Redesigning an antibody Fv against a VOC family protein

The starting design is an antibody Fv set against a VOC family protein from Pseudomonadota. All structures and outcomes here are computational predictions, not experimental measurements.

Target: MRSQDGQAPRWMYYIGVEDIDAAMEKIKAGGGQVLNGPHQIPGGEYSLHARDPQGAAFGLVGPRIAQR

Starting Fv: VH: EVQLVQSGAEVKKPGASVKVSCKASGYTFTKSGIYWVRQAPGQGLEWIGEIFPRSGNTNFNEKFKSRATLTVDTSTSTAYLELSSLRSEDTAVYYCARPNGDMYWGQGTLVTVSS VL: DIQMTQSPSSLSASVGDRVTITCKASQNISYGLAWFQQKPGKAPKGLIYSADYLESGVPSRFSGSGSGTDFTLTISSLQPEDFATYYCQQQDIYSATFGQGTKVEIK

Predicted complex (target, then binder):
């Protein structure tokens, strides 16, 4: 993994998923908050930013399966 | 059914403090953060800050950071906003909200600050 | 903090009109924007999250668009129940500031 913000005072973790929409629904059901996304990024996959129930920020990246 | 039920209206004098409660039901309290938002009469919505009940972590609008305290009591599923050094311009309806999935709002608590 | 500016501050419209409200962010917020509706004496109600995703139960006449700094809420055919004040809100990982609101009134 290549860090783009090696000097930032806060960390954002990204997790790869196989179905971005299914993962978003799991976040919502598990108590997370989706802040941004899912929207397409360069390369054709999708990303979203969220916070878990503790307030820790994280990102997901992966394809959209239901849309083809 | 998610519900957020807030404490009743308060009347305070300048310089006092107020503590508004927000009791949650219909979900696991520690799974979601709580926003606090206010609205002065005839004015727009103003984000005060947020708290995550599981960790106690908070984030604040800089405007309120020195005067606002956010806490929770997980045994009663209740969130609290305390605002100190009250001024007349703090007169507003104060809301709690849960932003997990569809957003749910409390009914609001009118706080009136007058001499 | 990120500043959110809505236009117009108010507008008058008739039932059936197409209504467009804009929101500008002081810096790039990607798609991190929500829209809310509020009627007098009521708590706000969510309409749209992530710029263009409808919340559950929101009528399809509401739509959102935009990214970066410029965002739009559109009501395709205004209904009597849509006369309200509308707010945008940016949702960053450390803050969630609102625009100043746009009041939609009956003409």
């Amino acid at each position: 993994m290549r860090s783009q913000d090696g000097q930032a005072p806060r960390w954002m973790y990204y997790i790869g998923v196989e179905d971005i929409d299914a993962a978003m629904e799991k976040i919502k059901a598990g108590g997370g908050q989706v802040l941004n996304g899912p929207h397409q990024i360069p390369g054709g996959e999708y990303s979203l930013h969220a916070r878990d129930p503790q307030g820790a920020a994280f990102g997901l990246v992966g394809p959209r399966i239901a849309q083809r | 059914e998610v519900q957020l039920v807030q404490s009743g209206a308060e009347v305070k004098k300048p310089g006092a403090s107020v503590k508004v409660s927000c009791k949650a039901s219909g979900y696991t309290f520690t799974k979601s953060g709580i926003y606090w938002v206010r609205q002065a009469p005839g004015q727009g919505l103003e984000w005060i800050g947020e708290i995550f009940p599981r960790s106690g972590n908070t984030n604040f609008n800089e405007k309120f950071k020195s005067r606002a305290t956010l806490t929770v009591d997980t045994s009663t599923s209740t969130a609290y906003l305390e605002l100190s050094s009250l001024r007349s311009e703090d007169t507003a309806v104060y809301y709690c909200a849960r932003p997990n999935g569809d957003m749910y709002w409390g009914q609001g608590t009118l706080v009136t600050v007058s001499s | 903090d990120i500043q959110m500016t809505q236009s117009p501050s108010s507008l008058s419209a008739s039932v059936g009109d197409r209504v467009t409200i804009t929101c500008k962010a002081s810096q790039n917020i990607s798609y991190g924007l929500a829209w809310f509706q509020q009627k007098p004496g009521k708590a706000p109600k969510g309409l749209i999250y992530s710029a263009d995703y409808l919340e559950s139960g929101v009528p399809s006449r509401f739509s959102g668009s935009g990214s970066g700094t410029d965002f739009t809420l559109t009501i395709s055919s205004l209904q009597p129940e849509d006369f309200a004040t509308y707010y945008c809100q940016q949702q960053d990982i450390y803050s969630a500031t609102f625009g100043q609101g746009t009041k939609v009134e009956i003409k």

Numbering is sequential along each chain. The heavy chain covers target K28 to Q33 and R51 to G55. The light chain follows target N36 to H39, with its CDR3 reaching R10 and R51. Each candidate is built on and compared with the reference, the best design so far.

The first candidate is heavy-chain G101D + light-chain Y53D. G101 grazes target K28 and G32, while Y53 rests on P38 and hydrogen-bonds to its backbone and to R64. According to the model, the pair decreases binding. No reliable pose emerges, though losing the ring against proline is a plausible cost.

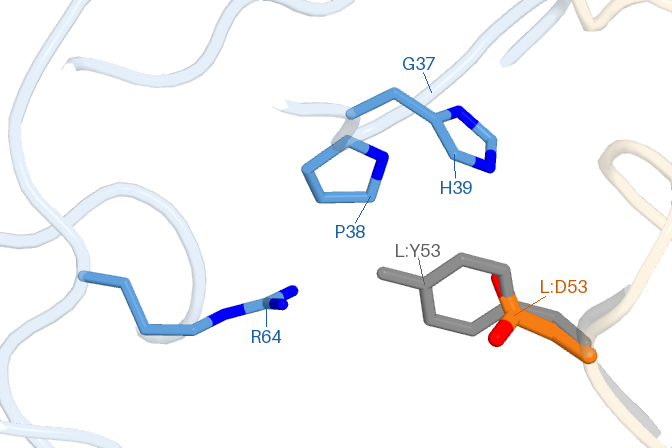
Light-chain Y53D overlaid on the earlier pose near target P38 and R64, with the old side chain gray, the new orange and the target blue. Throughout, dashed lines are the polar contacts of just the one model drawn; the text counts only contacts that most of the models share.

Next is heavy-chain Y35N + F52L with light-chain G32S. Y35 hydrogen-bonds to target Q33, F52 lies against R51, Q54 and G55, and G32 skims L35 and N36. Predicted binding shows a large loss, without a dependable pose. The smaller replacements may not reach what the aromatics did, but I cannot apportion blame.

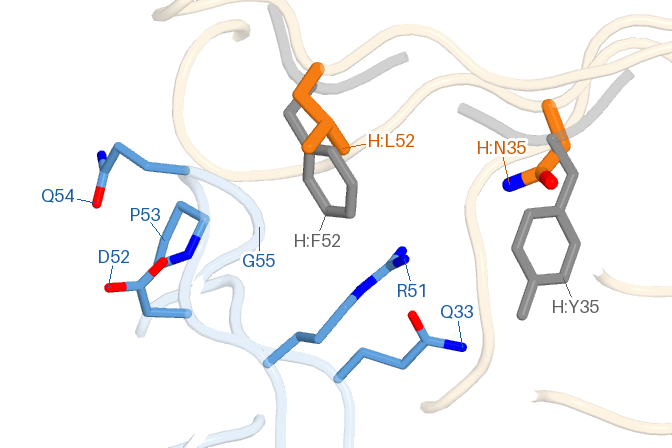
Heavy-chain F52L and Y35N with target Q33 and R51 to G55.

Light-chain S50G alters a serine that sits against target G37 and hydrogen-bonds to its backbone, while its own backbone bonds to H39. Versus the reference, it is predicted to bind worse. The pose is uncertain, but glycine has no hydroxyl to offer and may loosen the loop.

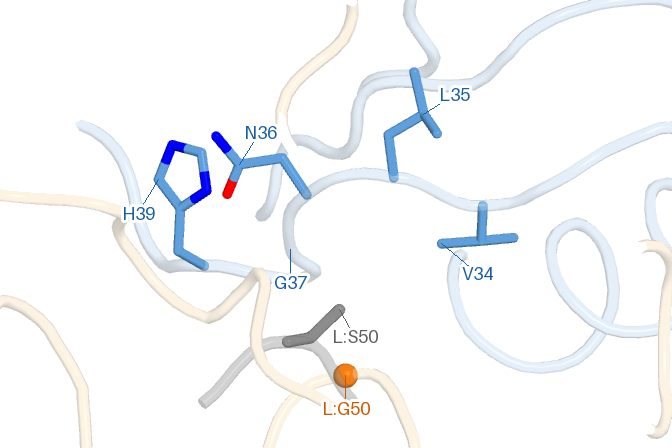
Light-chain S50G with target V34 to G37 and H39.

Heavy-chain R54D + light-chain S50R changes that serine along with an arginine lying against target Q54. In the model this strongly reduces affinity and leaves placement unresolved. Arginine may crowd the serine's site, although the charge reversal could also contribute.

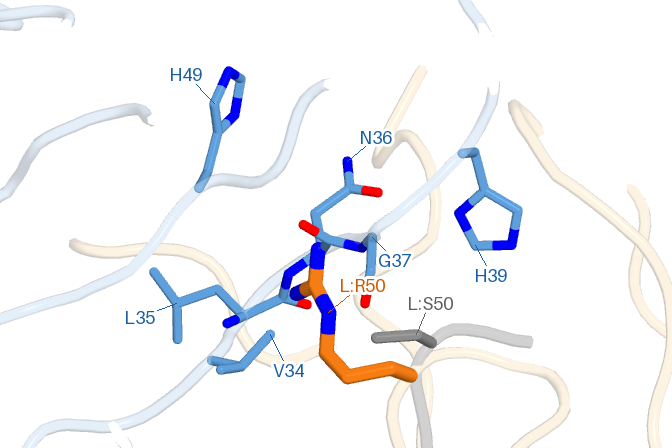
Light-chain S50R overlaid on the earlier pose near target N36, G37 and H39.

Light-chain S50W + D52H replaces two partners of target H39, since D52 also hydrogen-bonds to it. My read of the prediction is a large loss in affinity. With no trustworthy pose, I can only suspect excess bulk and a lost carboxylate.

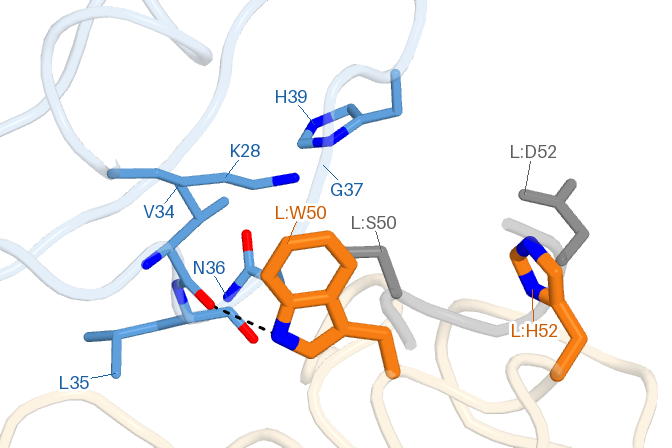
Light-chain S50W and D52H with target V34 to G37 and H39.

Consider light-chain S50Y alone, at the same contact with target G37 and H39. Predicted affinity is sharply lowered, and the pose is unsettled. Tyrosine keeps a hydroxyl, but on a ring probably too large for this close approach.

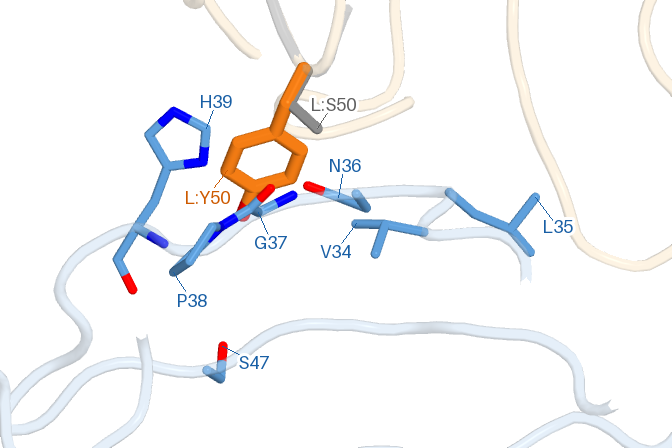
Light-chain S50Y overlaid on the earlier pose near target V34 to H39.

Heavy-chain N100D changes an amide that touches target G31 and hydrogen-bonds to the backbone of K28, G31 and G32. The model says it decreases binding and offers no firm pose. These residues end a helix, where exposed carbonyls would likely disfavor a carboxylate.

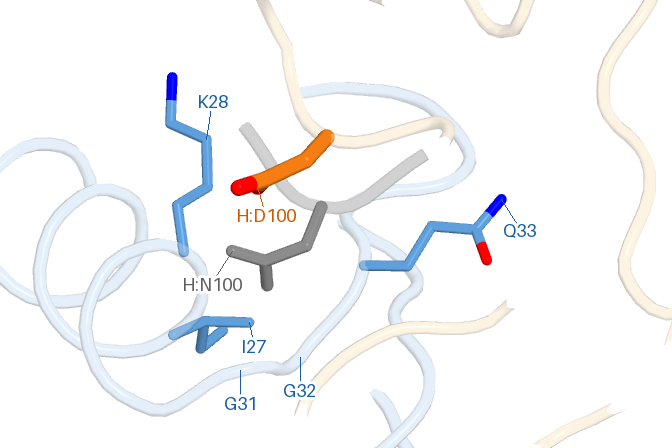
Heavy-chain N100D with target K28 and G31 to Q33.

Light-chain Y31F removes the hydroxyl from a tyrosine that leans on target H39 and bonds through its backbone to N36. Computed binding is roughly at parity with the reference. The ring still meets H39, though the N36 bond goes and heavy-chain N100 loses its K28 bond and G31 packing. The hydroxyl seems dispensable.

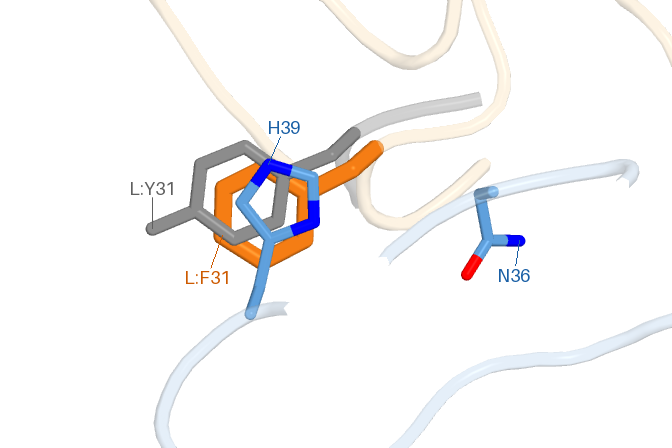
Light-chain Y31F with target N36 and H39.

Heavy-chain F52T with light-chain Y31N + S50T alters the ring over target R51, the ring against H39 and the serine at G37. This candidate is predicted to bind far worse, with no clear pose. Even threonine's extra methyl might crowd G37, but the replacements cannot be separated.

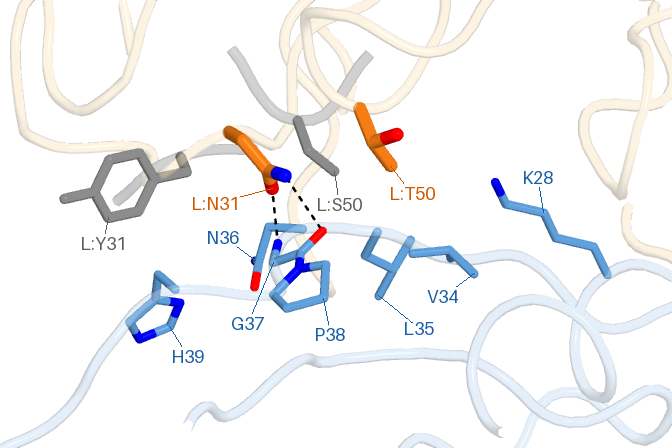
Light-chain S50T and Y31N with target V34 to H39.

Heavy-chain S32R + light-chain Y31G pairs a serine only brushing target G31 and P53 with the tyrosine against H39. The change is predicted to enhance affinity and becomes the reference. R32 packs against target G31 and bonds to the K28 backbone, plausibly suiting the helix's negative end. Light-chain G31 keeps the backbone bond to N36, and light-chain D92 and I93 gain a salt bridge and packing, respectively, with R10. Heavy-chain N100 and light-chain Y49 lose their K28 bonds. Neither replacement can claim sole credit.

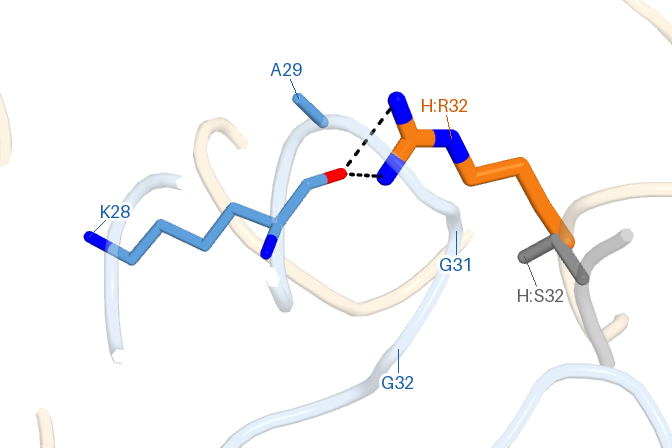
Heavy-chain S32R with target K28, A29, G31 and G32.

Light-chain D92N neutralizes the aspartate now paired with target R10. I read the prediction as a large loss in affinity. No convincing pose results; the salt bridge may matter in this particular background.

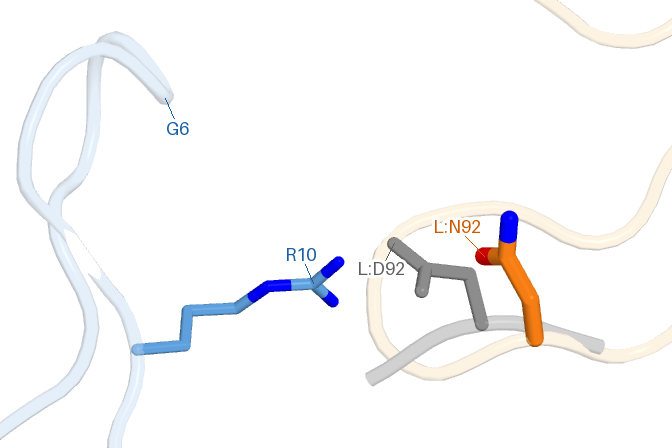
Light-chain D92N with target G6 and R10.

Consider heavy-chain N57R + N100S with light-chain Q91R. N57 bonds to the target Q54 backbone, N100 now bonds to the G32 backbone and touches Q33, and Q91 grazes Q33 to L35. Predicted affinity is raised, making this the reference. R57 lies against G55, S100 keeps only the Q33 packing, and R91 remains peripheral. Heavy-chain R32 adds a bond to the A29 backbone, perhaps given room by the smaller serine, though no replacement is isolated.

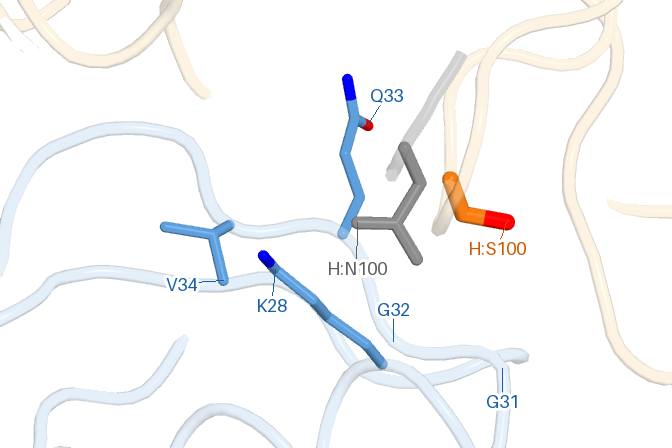
Heavy-chain N100S with target K28 and G31 to V34.

Light-chain S50E changes the serine that now also packs against target N36, besides bonding to G37 and H39. According to the model, it greatly decreases binding, and the pose is indeterminate. A long acid probably fits poorly so near the target backbone.

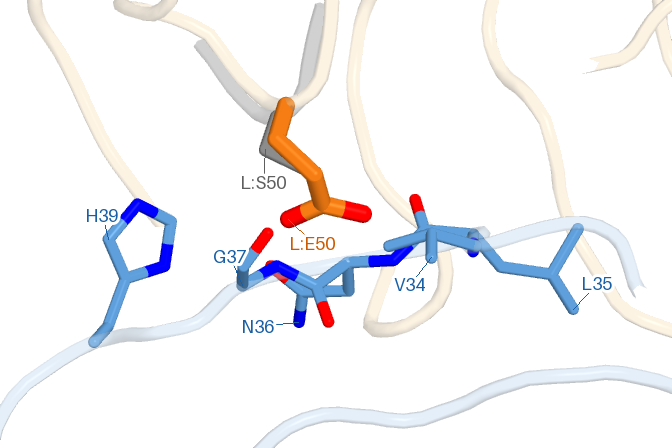
Light-chain S50E overlaid on the earlier pose near target N36, G37 and H39.

Light-chain D92N returns on the current reference, where D92 still forms its salt bridge to target R10. Computed binding shows a gain, and the replacement is kept. N92 only skims G6, Q7, L35 and R51, while light-chain I93 loses L35 and A57 and light-chain Y94 loses R10. The contacts do not explain the gain. Since the same replacement fared badly earlier, its effect apparently depends on the intervening changes.

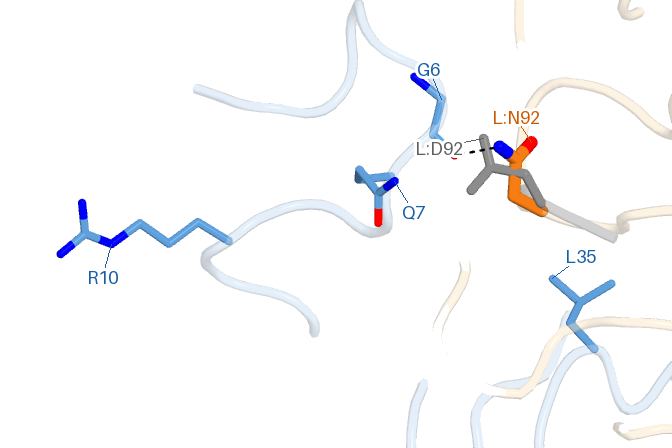
Light-chain D92N with target G6, Q7, R10 and L35.

Light-chain Y94F takes the hydroxyl from a tyrosine now touching and hydrogen-bonding to target S3. It is predicted to bind far worse than the reference. F94 holds no lasting contact. Light-chain I93 regains L35 and A57, but light-chain S30 and G31 lose their bonds to N36, and light-chain D52 its bond to H39. The hydroxyl may help position the whole light chain.

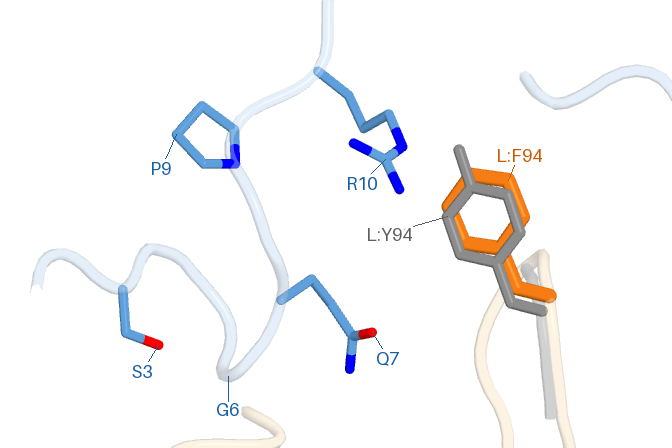
Light-chain Y94F with target S3, G6, Q7, P9 and R10.

Heavy-chain F52I + R54W + N59W changes the ring over target R51, Q54 and G55, the arginine against Q54, and an asparagine grazing R51. The modelled effect is a large reduction in affinity, with no credible pose. Losing the flat ring or adding two tryptophans could each disturb the fit.

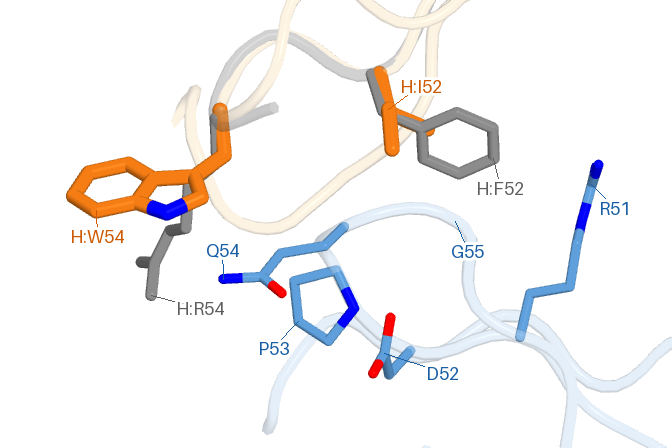
Heavy-chain F52I and R54W overlaid on the earlier pose near target R51 to G55.

The best design carries heavy-chain S32R + N57R + N100S and light-chain Y31G + Q91R + D92N. It is predicted to bind far better than the start, with moderate confidence in its interface.

Final Fv: VH: EVQLVQSGAEVKKPGASVKVSCKASGYTFTKRGIYWVRQAPGQGLEWIGEIFPRSGRTNFNEKFKSRATLTVDTSTSTAYLELSSLRSEDTAVYYCARPSGDMYWGQGTLVTVSS VL: DIQMTQSPSSLSASVGDRVTITCKASQNISGGLAWFQQKPGKAPKGLIYSADYLESGVPSRFSGSGSGTDFTLTISSLQPEDFATYYCQQRNIYSATFGQGTKVEIK

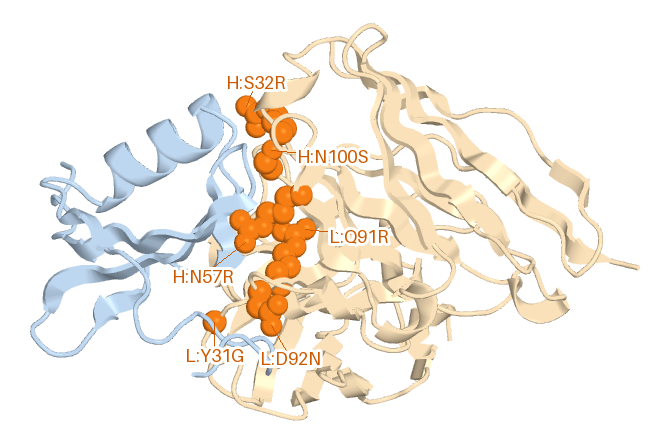
The final complex, target pale blue and binder pale orange, with changed side chains as orange spheres.

Against this target, the predictions favor small polar groups close to exposed backbone. The clearest case is light-chain S50 at target G37, where glycine, tyrosine and glutamate each lose ground alone. Light-chain Y94 needs its hydroxyl toward S3, whereas light-chain position 31 can meet N36 through backbone alone. At the helix end around target K28, the favored arrangement is heavy-chain R32 with a neutral residue at 100, avoiding aspartate. Light-chain position 92 prefers aspartate or asparagine depending on its background.

The predictions also favor keeping heavy-chain Y35 at target Q33, heavy-chain F52 over R51 to G55, light-chain D52 at H39 and light-chain Y53 on P38, although these were changed only in combinations. Heavy-chain E50, never varied, retains its salt bridge to R51. Above all, they argue against bulk or charge beside target G37.